The target was a mobile element protein.

Target sequence: MRARRNKTVAQQCRYYGIENIYDYMVSVYINGNITPFREMYKELCTDAQRLFIDYIFDEVPRVYHQEIIRATI

Starting antibody Fv, numbered sequentially along each chain: VH: QVQLVQSGAEVKKPGASVKVSCKGSGYRFTFYNIHWVRQAPGQRLEWIGEINPLFGNTKYNQKFKGRVTLTVDISASTAYMELSSLRSEDTAVYYCARLEFGFGGKSLAIWGQGTLVTVSS VL: DVVMTQSPLSLPVTPGEPASISCRSSQSLLDEDGYNQLNWYLQKPGQSPQLLIYGASNRASGVPDRFSGSGSGTDFTLKISRVEAEDVGVYYCMQSLQTPFTFGQGTKVEIK

Backbone model:
């Protein structure tokens, strides 16, 4: 079943046809697509959103940390 | 250090194809779109297209009407631009550049060194 | 396509004097978030373009503070407060609002 909201990581991967949804979300932001980025974040369940924030701190260049986190509010 | 290194100069005849490579280093290759821009002698810069390395999706300047194909090899951190059915007016320096977005602005902040493609009979 | 128009196309300057370059777009460059998608580049002789200004007014890393950008919507200006010999080359504005990205004709800055 393809839910639009409250998705786990696995559901979001299926929804967009992507194996690494967090890499894709970061790429969407870094290439200037803020509105689609915000939508993809809001579609995740709370646990998946928390894991995305951890992923940012672990995998994304520091220069982007503050602005990406601000885009999630 | 973040770097884009392109393949060497090419001399081609009209009707041929050329494939220019652009190897990225010093960064996570899949996070950033690669853009291609050319400059004919004495002319302004002209955008050719872009590719997302993670998804492989592309956008092209319609001026080239299907003569350009952008691809990537993620394992080699390399982007490719192929231009077919070459004409003398395709003689130009071809650049790859990496898109960045920050403080609300999209920009081509990192450029390759350029690849001269000469098309002559 | 968005048409970008620069003036002047040639700008001879005396070292230490200010310089100003204008760029106009055929449509507004404000995006849906209120940011101007306008860049300025310098292409020194024999080199790749280098980014000077993004978002109309933000200096790129390593760019001296004598370079400043201003403007909004359709009218933009690059200023060099005190031109130095290393500033010679061709200056381009570029819009990054929509594809294809488009450049101005270029402004050749040279020492007179």
């Amino acid at each position: 079943m393809r839910a639009r909201r409250n998705k786990t990581v696995a559901q979001q991967c299926r929804y967009y046809g992507i194996e690494n949804i967090y890499d894709y979300m970061v790429s969407v932001y870094i290439n200037g697509n803020i509105t689609p980025f915000r939508e993809m974040y809001k579609e995740l369940c709370t646990d998946a959103q928390r894991l995305f924030i951890d992923y940012i701190f672990d995998e994304v260049p520091r220069v982007y940390h503050q602005e990406i986190i601000r885009a999630t509010i | 250090q973040v770097q884009l290194v392109q393949s060497g100069a090419e001399v081609k005849k009209p009707g041929a194809s050329v494939k220019v490579s652009c190897k990225g280093s010093g960064y996570r290759f899949t996070f950033y779109n690669i853009h291609w821009v050319r400059q004919a002698p004495g002319q302004r810069l002209e955008w050719i297209g872009e590719i997302n390395p993670l998804f492989g999706n592309t956008k092209y300047n319609q001026k080239f009407k299907g003569r350009v194909t952008l691809t990537v090899d993620i394992s080699a951190s390399t982007a490719y631009m192929e231009l077919s059915s070459l004409r003398s007016e395709d003689t130009a320096v071809y650049y790859c550049a990496r898109l960045e977005f920050g403080f609300g602005g999209k920009s081509l902040a990192i450029w390759g060194q350029g690849t001269l493609v000469t098309v002559s009979s | 396509d968005v048409v970008m128009t620069q003036s002047p196309l040639s700008l001879p300057v005396t070292p230490g004097e200010p310089a100003s370059i204008s760029c106009r777009s055929s449509q507004s460059l404000l995006d849906e978030d209120g940011y101007n998608q306008l860049n300025w580049y310098l292409q020194k002789p024999g080199q790749s373009p280098q980014l000077l200004i993004y978002g109309a007014s933000n200096r790129a890393s390593g760019v001296p503070d004598r370079f400043s950008g201003s403007g909004s919507g359709t009218d933009f200006t690059l200023k060099i407060s005190r031109v130095e010999a290393e500033d010679v080359g061709v200056y381009y504005c570029m819009q990054s609002l929509q594809t294809p990205f488009t450049f101005g004709q270029g402004t050749k800055v040279e020492i007179k």

All structures and outcomes here were predicted computationally, and none was tested by experiment.

Round 1 swapped heavy phenylalanine 31 to lysine and heavy leucine 54 to phenylalanine, and predicted affinity decreased sharply. Heavy Phe31, in CDR-H1, had rested against target Asp23, Val26, Ile30, Val60 and Pro61, and heavy Leu54, in CDR-H2, against target Asp23 and Tyr24. The variant had no reliable placement. A charge probably suited the ring's largely nonpolar site poorly, though the added bulk at heavy 54 may have contributed.

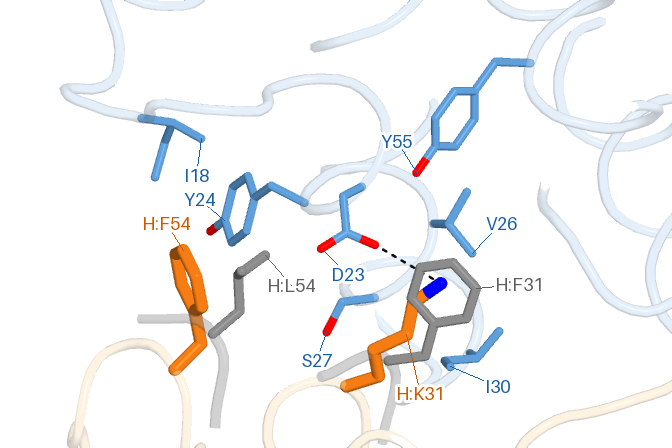
Heavy phenylalanine 31 to lysine and leucine 54 to phenylalanine (old side chains gray, new orange), near target Asp23, Tyr24 and Ile30 (blue). Only one of the repeated predictions is pictured each time, with dashes for its possible hydrogen bonds; the description keeps to bonds found in a majority of the models.

Round 2 changed heavy lysine 106 to serine and light glutamate 32 to histidine. The predicted effect was negative. The short serine only grazed target Gly32, where the CDR-H3 lysine had packed, and the histidine lost the glutamate's hydrogen bond to target Thr35. Either loss could have been responsible.

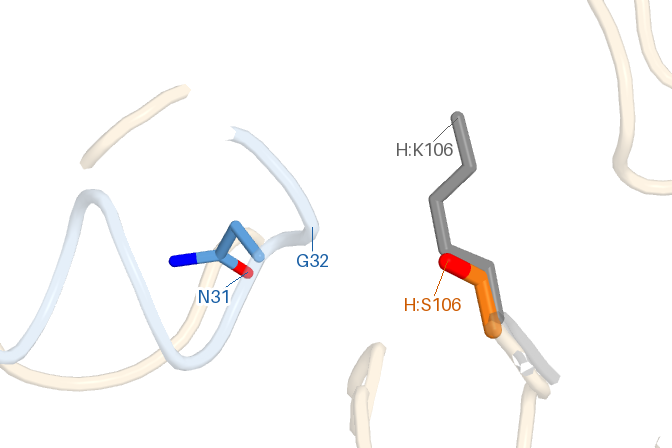
Heavy lysine 106 to serine, beside target Asn31 and Gly32.

In round 3, heavy arginine 28 to aspartate and heavy tyrosine 32 to phenylalanine left predicted affinity about the same. Heavy Phe32 still met target Ile30 and Tyr64, but the arginine's salt bridges to target Asp23 and Glu59 vanished, and heavy Phe31 and Leu54 lost some packing. New contacts from heavy Phe55 to target Asp23 and Ser27 may have compensated. The starting design remained the incumbent.

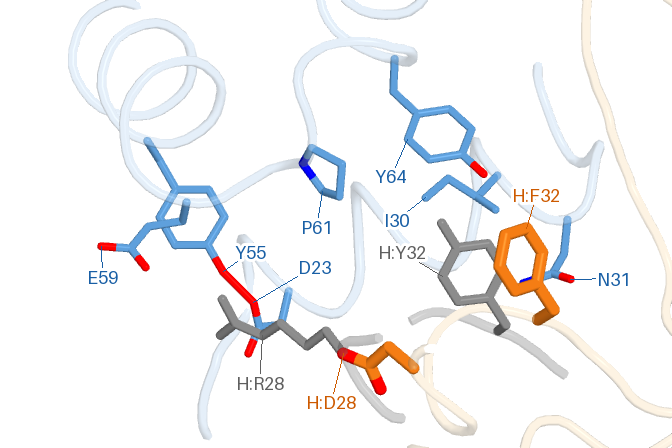
Heavy arginine 28 to aspartate and tyrosine 32 to phenylalanine, with target Asp23, Ile30, Glu59 and Tyr64.

Round 4 paired heavy phenylalanine 31 to glutamine with heavy asparagine 33 to leucine, and the modelled interface deteriorated severely. No dependable binding arrangement emerged. Heavy Asn33 had hydrogen bonded to target Asn31, which a leucine side chain cannot do, so polar pairing and aromatic packing were probably lost together.

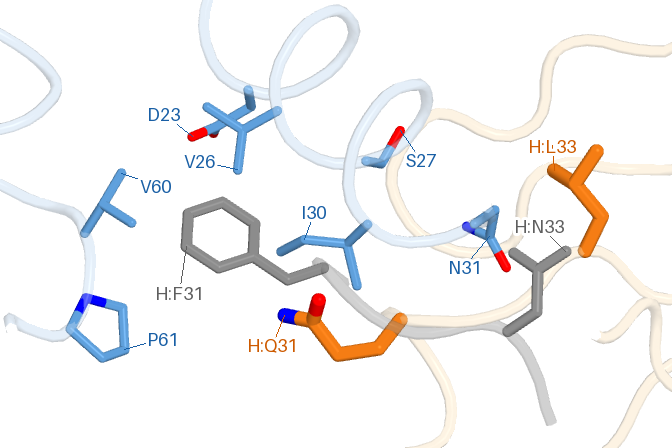
Heavy phenylalanine 31 to glutamine and asparagine 33 to leucine, near target Val26, Ile30 and Asn31.

Round 5, heavy phenylalanine 31 to aspartate with heavy asparagine 33 to histidine, was predicted to destabilize the complex greatly. The antibody's position became uncertain. Aspartate may have been repelled by target Asp23, and histidine may have fitted poorly against target Asn31.

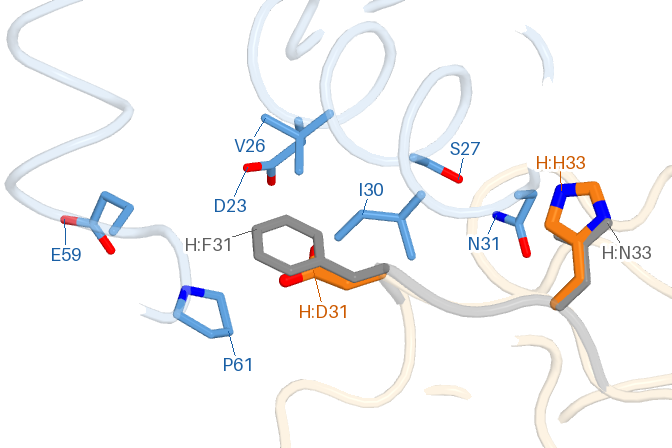
Heavy phenylalanine 31 to aspartate and asparagine 33 to histidine, overlaid on the incumbent's pose near target Asp23, Asn31 and Glu59.

Round 6 took heavy phenylalanine 31 to tyrosine and heavy glutamate 100 to aspartate. Predicted affinity decreased. Tyrosine kept most of the ring's contacts but lost target Val60, and heavy Arg28 lost its salt bridge to target Asp23. Both acids at heavy 100 only brushed target Ile30 and Tyr64, which made the added hydroxyl the likelier, though unproven, cause.

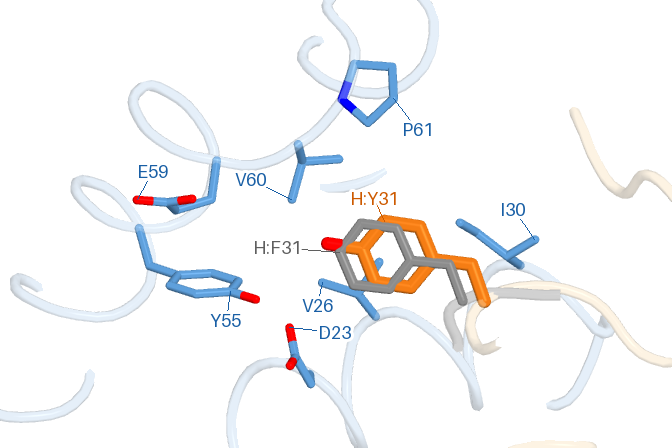
Heavy phenylalanine 31 to tyrosine, among target Asp23, Val26, Val60 and Pro61.

Round 7 combined heavy tyrosine 32 to phenylalanine with light glutamine 98 to glutamate, and the predicted effect was roughly neutral. The ring packed against target Ile30 and Tyr64 without its hydroxyl, while neither residue at light 98 steadily touched the target. Heavy Phe103 gained a backbone hydrogen bond to target Glu67, but the incumbent stayed.

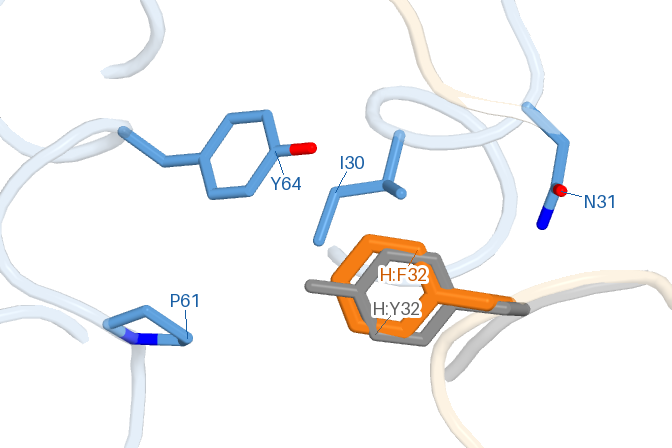
Heavy tyrosine 32 to phenylalanine, with target Ile30 and Tyr64.

In round 8, heavy phenylalanine 31 to isoleucine and heavy asparagine 52 to aspartate were predicted to diminish binding greatly. The complex could not be modelled with confidence. Branched isoleucine may have been a poor substitute for a flat ring, and aspartate put a charge where heavy Asn52 had hydrogen bonded to target Ser27.

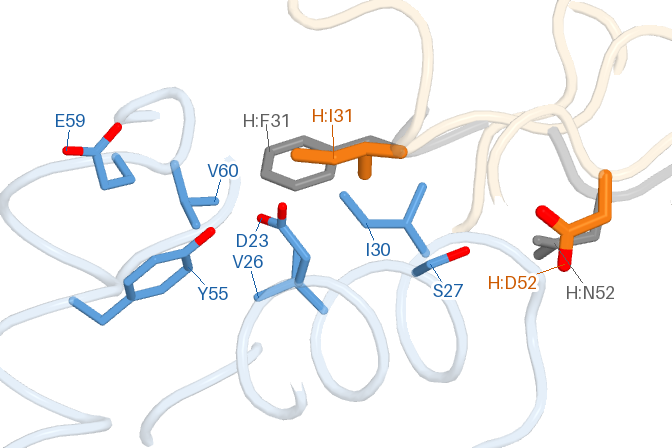
Heavy phenylalanine 31 to isoleucine and asparagine 52 to aspartate, near target Val26, Ser27 and Ile30.

Round 9 tried heavy phenylalanine 31 to tyrosine with heavy asparagine 52 to isoleucine. The predicted effect was strongly negative, with no trustworthy pose. Since the same tyrosine had stayed docked in round 6, suspicion fell on isoleucine, whose side chain cannot hydrogen bond to target Ser27.

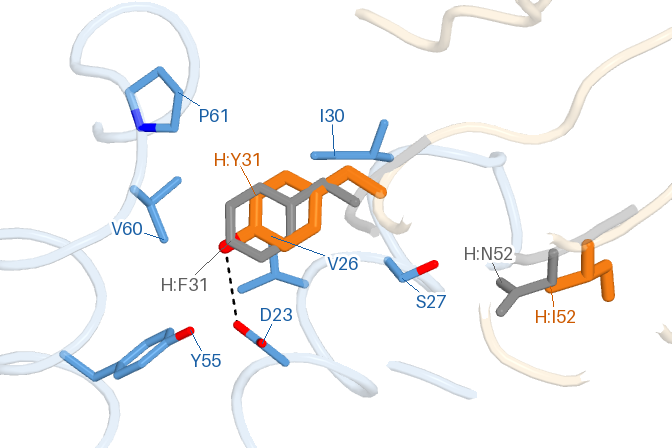
Heavy phenylalanine 31 to tyrosine and asparagine 52 to isoleucine, near target Ser27, Ile30 and Val60.

Round 10 swapped heavy leucine 54 to isoleucine and heavy phenylalanine 55 to leucine, and predicted affinity increased sharply. Both CDR-H2 positions kept their partners, heavy Ile54 lying against target Asp23 and Tyr24, and heavy Leu55 against target Ile18 and Tyr24. Heavy Arg28 gained a hydrogen bond to target Tyr55. The reshaped hydrophobic pair may have sat more snugly, but the contacts scarcely explained so large a gain. This variant became the incumbent.

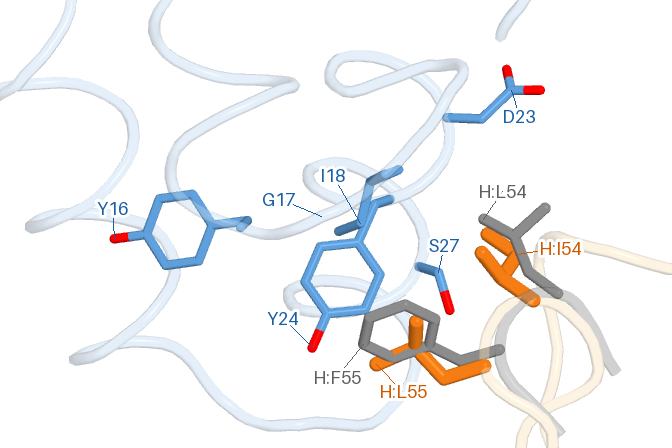
Heavy leucine 54 to isoleucine and phenylalanine 55 to leucine, beside target Ile18, Asp23 and Tyr24.

Round 11 changed heavy phenylalanine 31 to methionine and heavy tyrosine 32 to alanine. Against the new incumbent, the modelled interface deteriorated badly. No convincing pose remained, perhaps because flexible methionine and tiny alanine could not replace the neighbouring rings that had covered target Ile30.

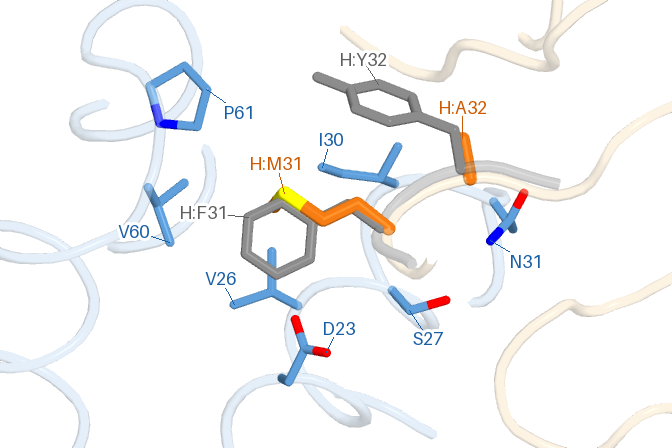
Heavy phenylalanine 31 to methionine and tyrosine 32 to alanine, around target Val26, Ile30 and Pro61.

With heavy phenylalanine 31 to arginine and heavy leucine 99 to serine, round 12 brought a large decrease in predicted affinity. Docking was again uncertain. Arginine would have carried a charge into the mostly nonpolar site, and serine was probably too small to pack against target Asn31 as heavy Leu99 had.

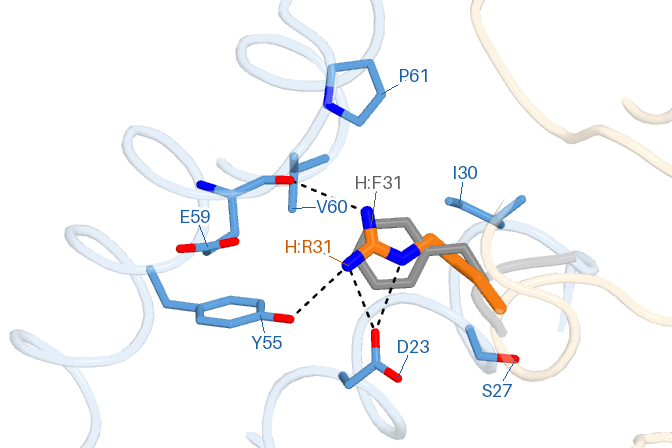
Heavy phenylalanine 31 to arginine, near target Asp23, Ile30, Glu59 and Val60.

Round 13, heavy glutamate 100 to methionine with heavy lysine 106 to threonine, was predicted to destabilize the complex substantially. Methionine only skimmed target Tyr64, and threonine lost the lysine's contact with target Gly32. Heavy Phe101 also lost its backbone hydrogen bond to target Ile30 and its packing against target Gly32 and Ile34, suggesting that CDR-H3 had shifted.

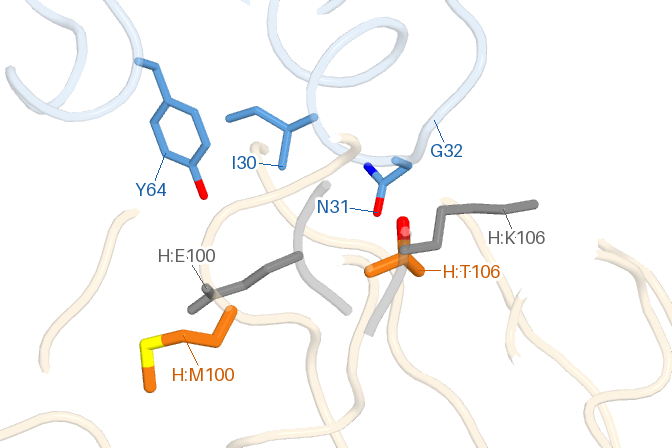
Heavy glutamate 100 to methionine and lysine 106 to threonine, with target Ile30, Gly32 and Tyr64.

In round 14, heavy glutamate 100 to aspartate and heavy glycine 102 to leucine were predicted to boost binding. Glycine had hardly reached target Glu67, whereas leucine settled against target Val63 and Tyr64. Heavy Asp100 stayed as peripheral as the glutamate, so the new hydrophobic contact was the likelier cause, though neither swap was tested alone. Both were carried into the incumbent.

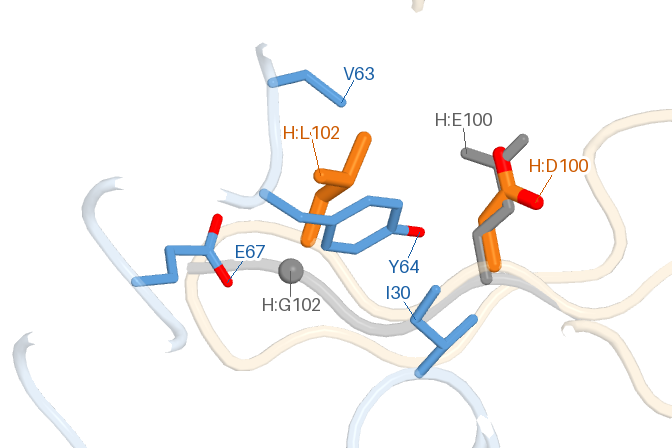
Heavy glutamate 100 to aspartate and glycine 102 to leucine, beside target Val63, Tyr64 and Glu67.

Round 15 took heavy arginine 28 to isoleucine and heavy tyrosine 32 to valine, with a strongly negative predicted effect. The arginine's links to target Asp23, Glu59 and Tyr55 disappeared, and valine only grazed target Ile30 and Asn31. Heavy Phe101 lost backbone hydrogen bonds to target Ile30 and Tyr64, although new ones formed elsewhere at heavy Phe31 and, less specifically assigned, at heavy Asp100. Because round 3 had tolerated losing the arginine, the missing ring may have mattered more.

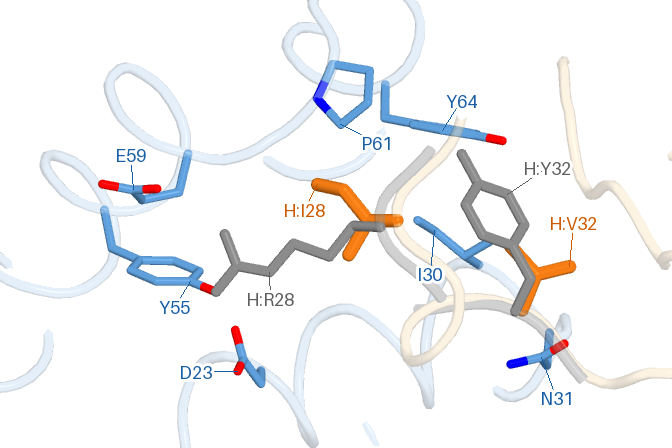
Heavy arginine 28 to isoleucine and tyrosine 32 to valine, with target Asp23, Ile30, Glu59 and Tyr64.

Round 16 swapped heavy arginine 28 to proline and heavy leucine 102 to glycine, and the modelled interface deteriorated greatly. Proline traded the arginine's polar contacts for packing against target Pro61, while glycine gave up target Val63 and Tyr64. Heavy Phe101 also lost its backbone hydrogen bond to target Tyr64. This fitted a useful role for heavy Leu102, although the proline may have shared the blame.

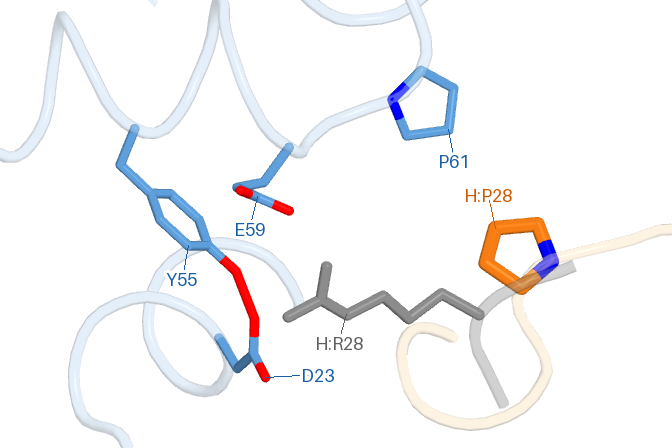
Heavy arginine 28 to proline, near target Asp23, Tyr55, Glu59 and Pro61.

The best design came from round 14. It carried heavy Ile54, Leu55, Asp100 and Leu102, with a confidently modelled interface and predicted affinity far above the start.

Final sequence: VH: QVQLVQSGAEVKKPGASVKVSCKGSGYRFTFYNIHWVRQAPGQRLEWIGEINPILGNTKYNQKFKGRVTLTVDISASTAYMELSSLRSEDTAVYYCARLDFLFGGKSLAIWGQGTLVTVSS VL: DVVMTQSPLSLPVTPGEPASISCRSSQSLLDEDGYNQLNWYLQKPGQSPQLLIYGASNRASGVPDRFSGSGSGTDFTLKISRVEAEDVGVYYCMQSLQTPFTFGQGTKVEIK

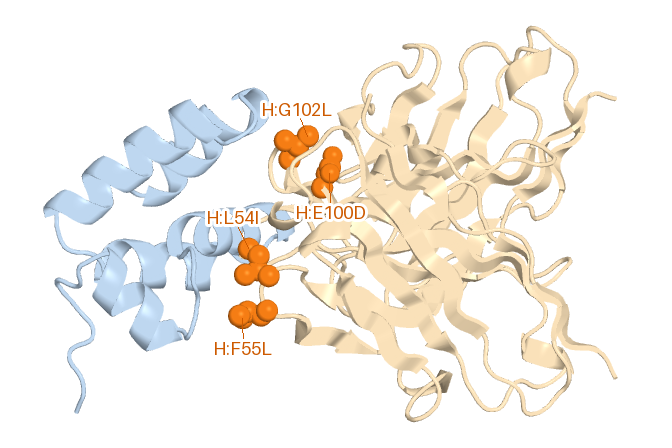
The final complex, with the target pale blue, the binder pale orange and the changed side chains as orange spheres.

The predictions favored a heavy-chain interface built around target Ile30, with phenylalanine at heavy 31, either tyrosine or phenylalanine at heavy 32, and heavy Phe101, which was never varied. They preferred aliphatic side chains at heavy 54 and 55 against target Tyr24, and at heavy 102 against target Val63 and Tyr64. They also supported keeping heavy Asn33 and Asn52 as hydrogen-bond partners for target Asn31 and Ser27, with heavy Leu99 and the long Lys106 packed alongside. Heavy Arg28 complemented the target's acids, though it was dispensable in one pairing.

The changes to avoid were replacing heavy Phe31, even with tyrosine, removing the ring at heavy 32, replacing those asparagines and shortening heavy Lys106. Because every swap came paired with another, each single-position preference remained an inference.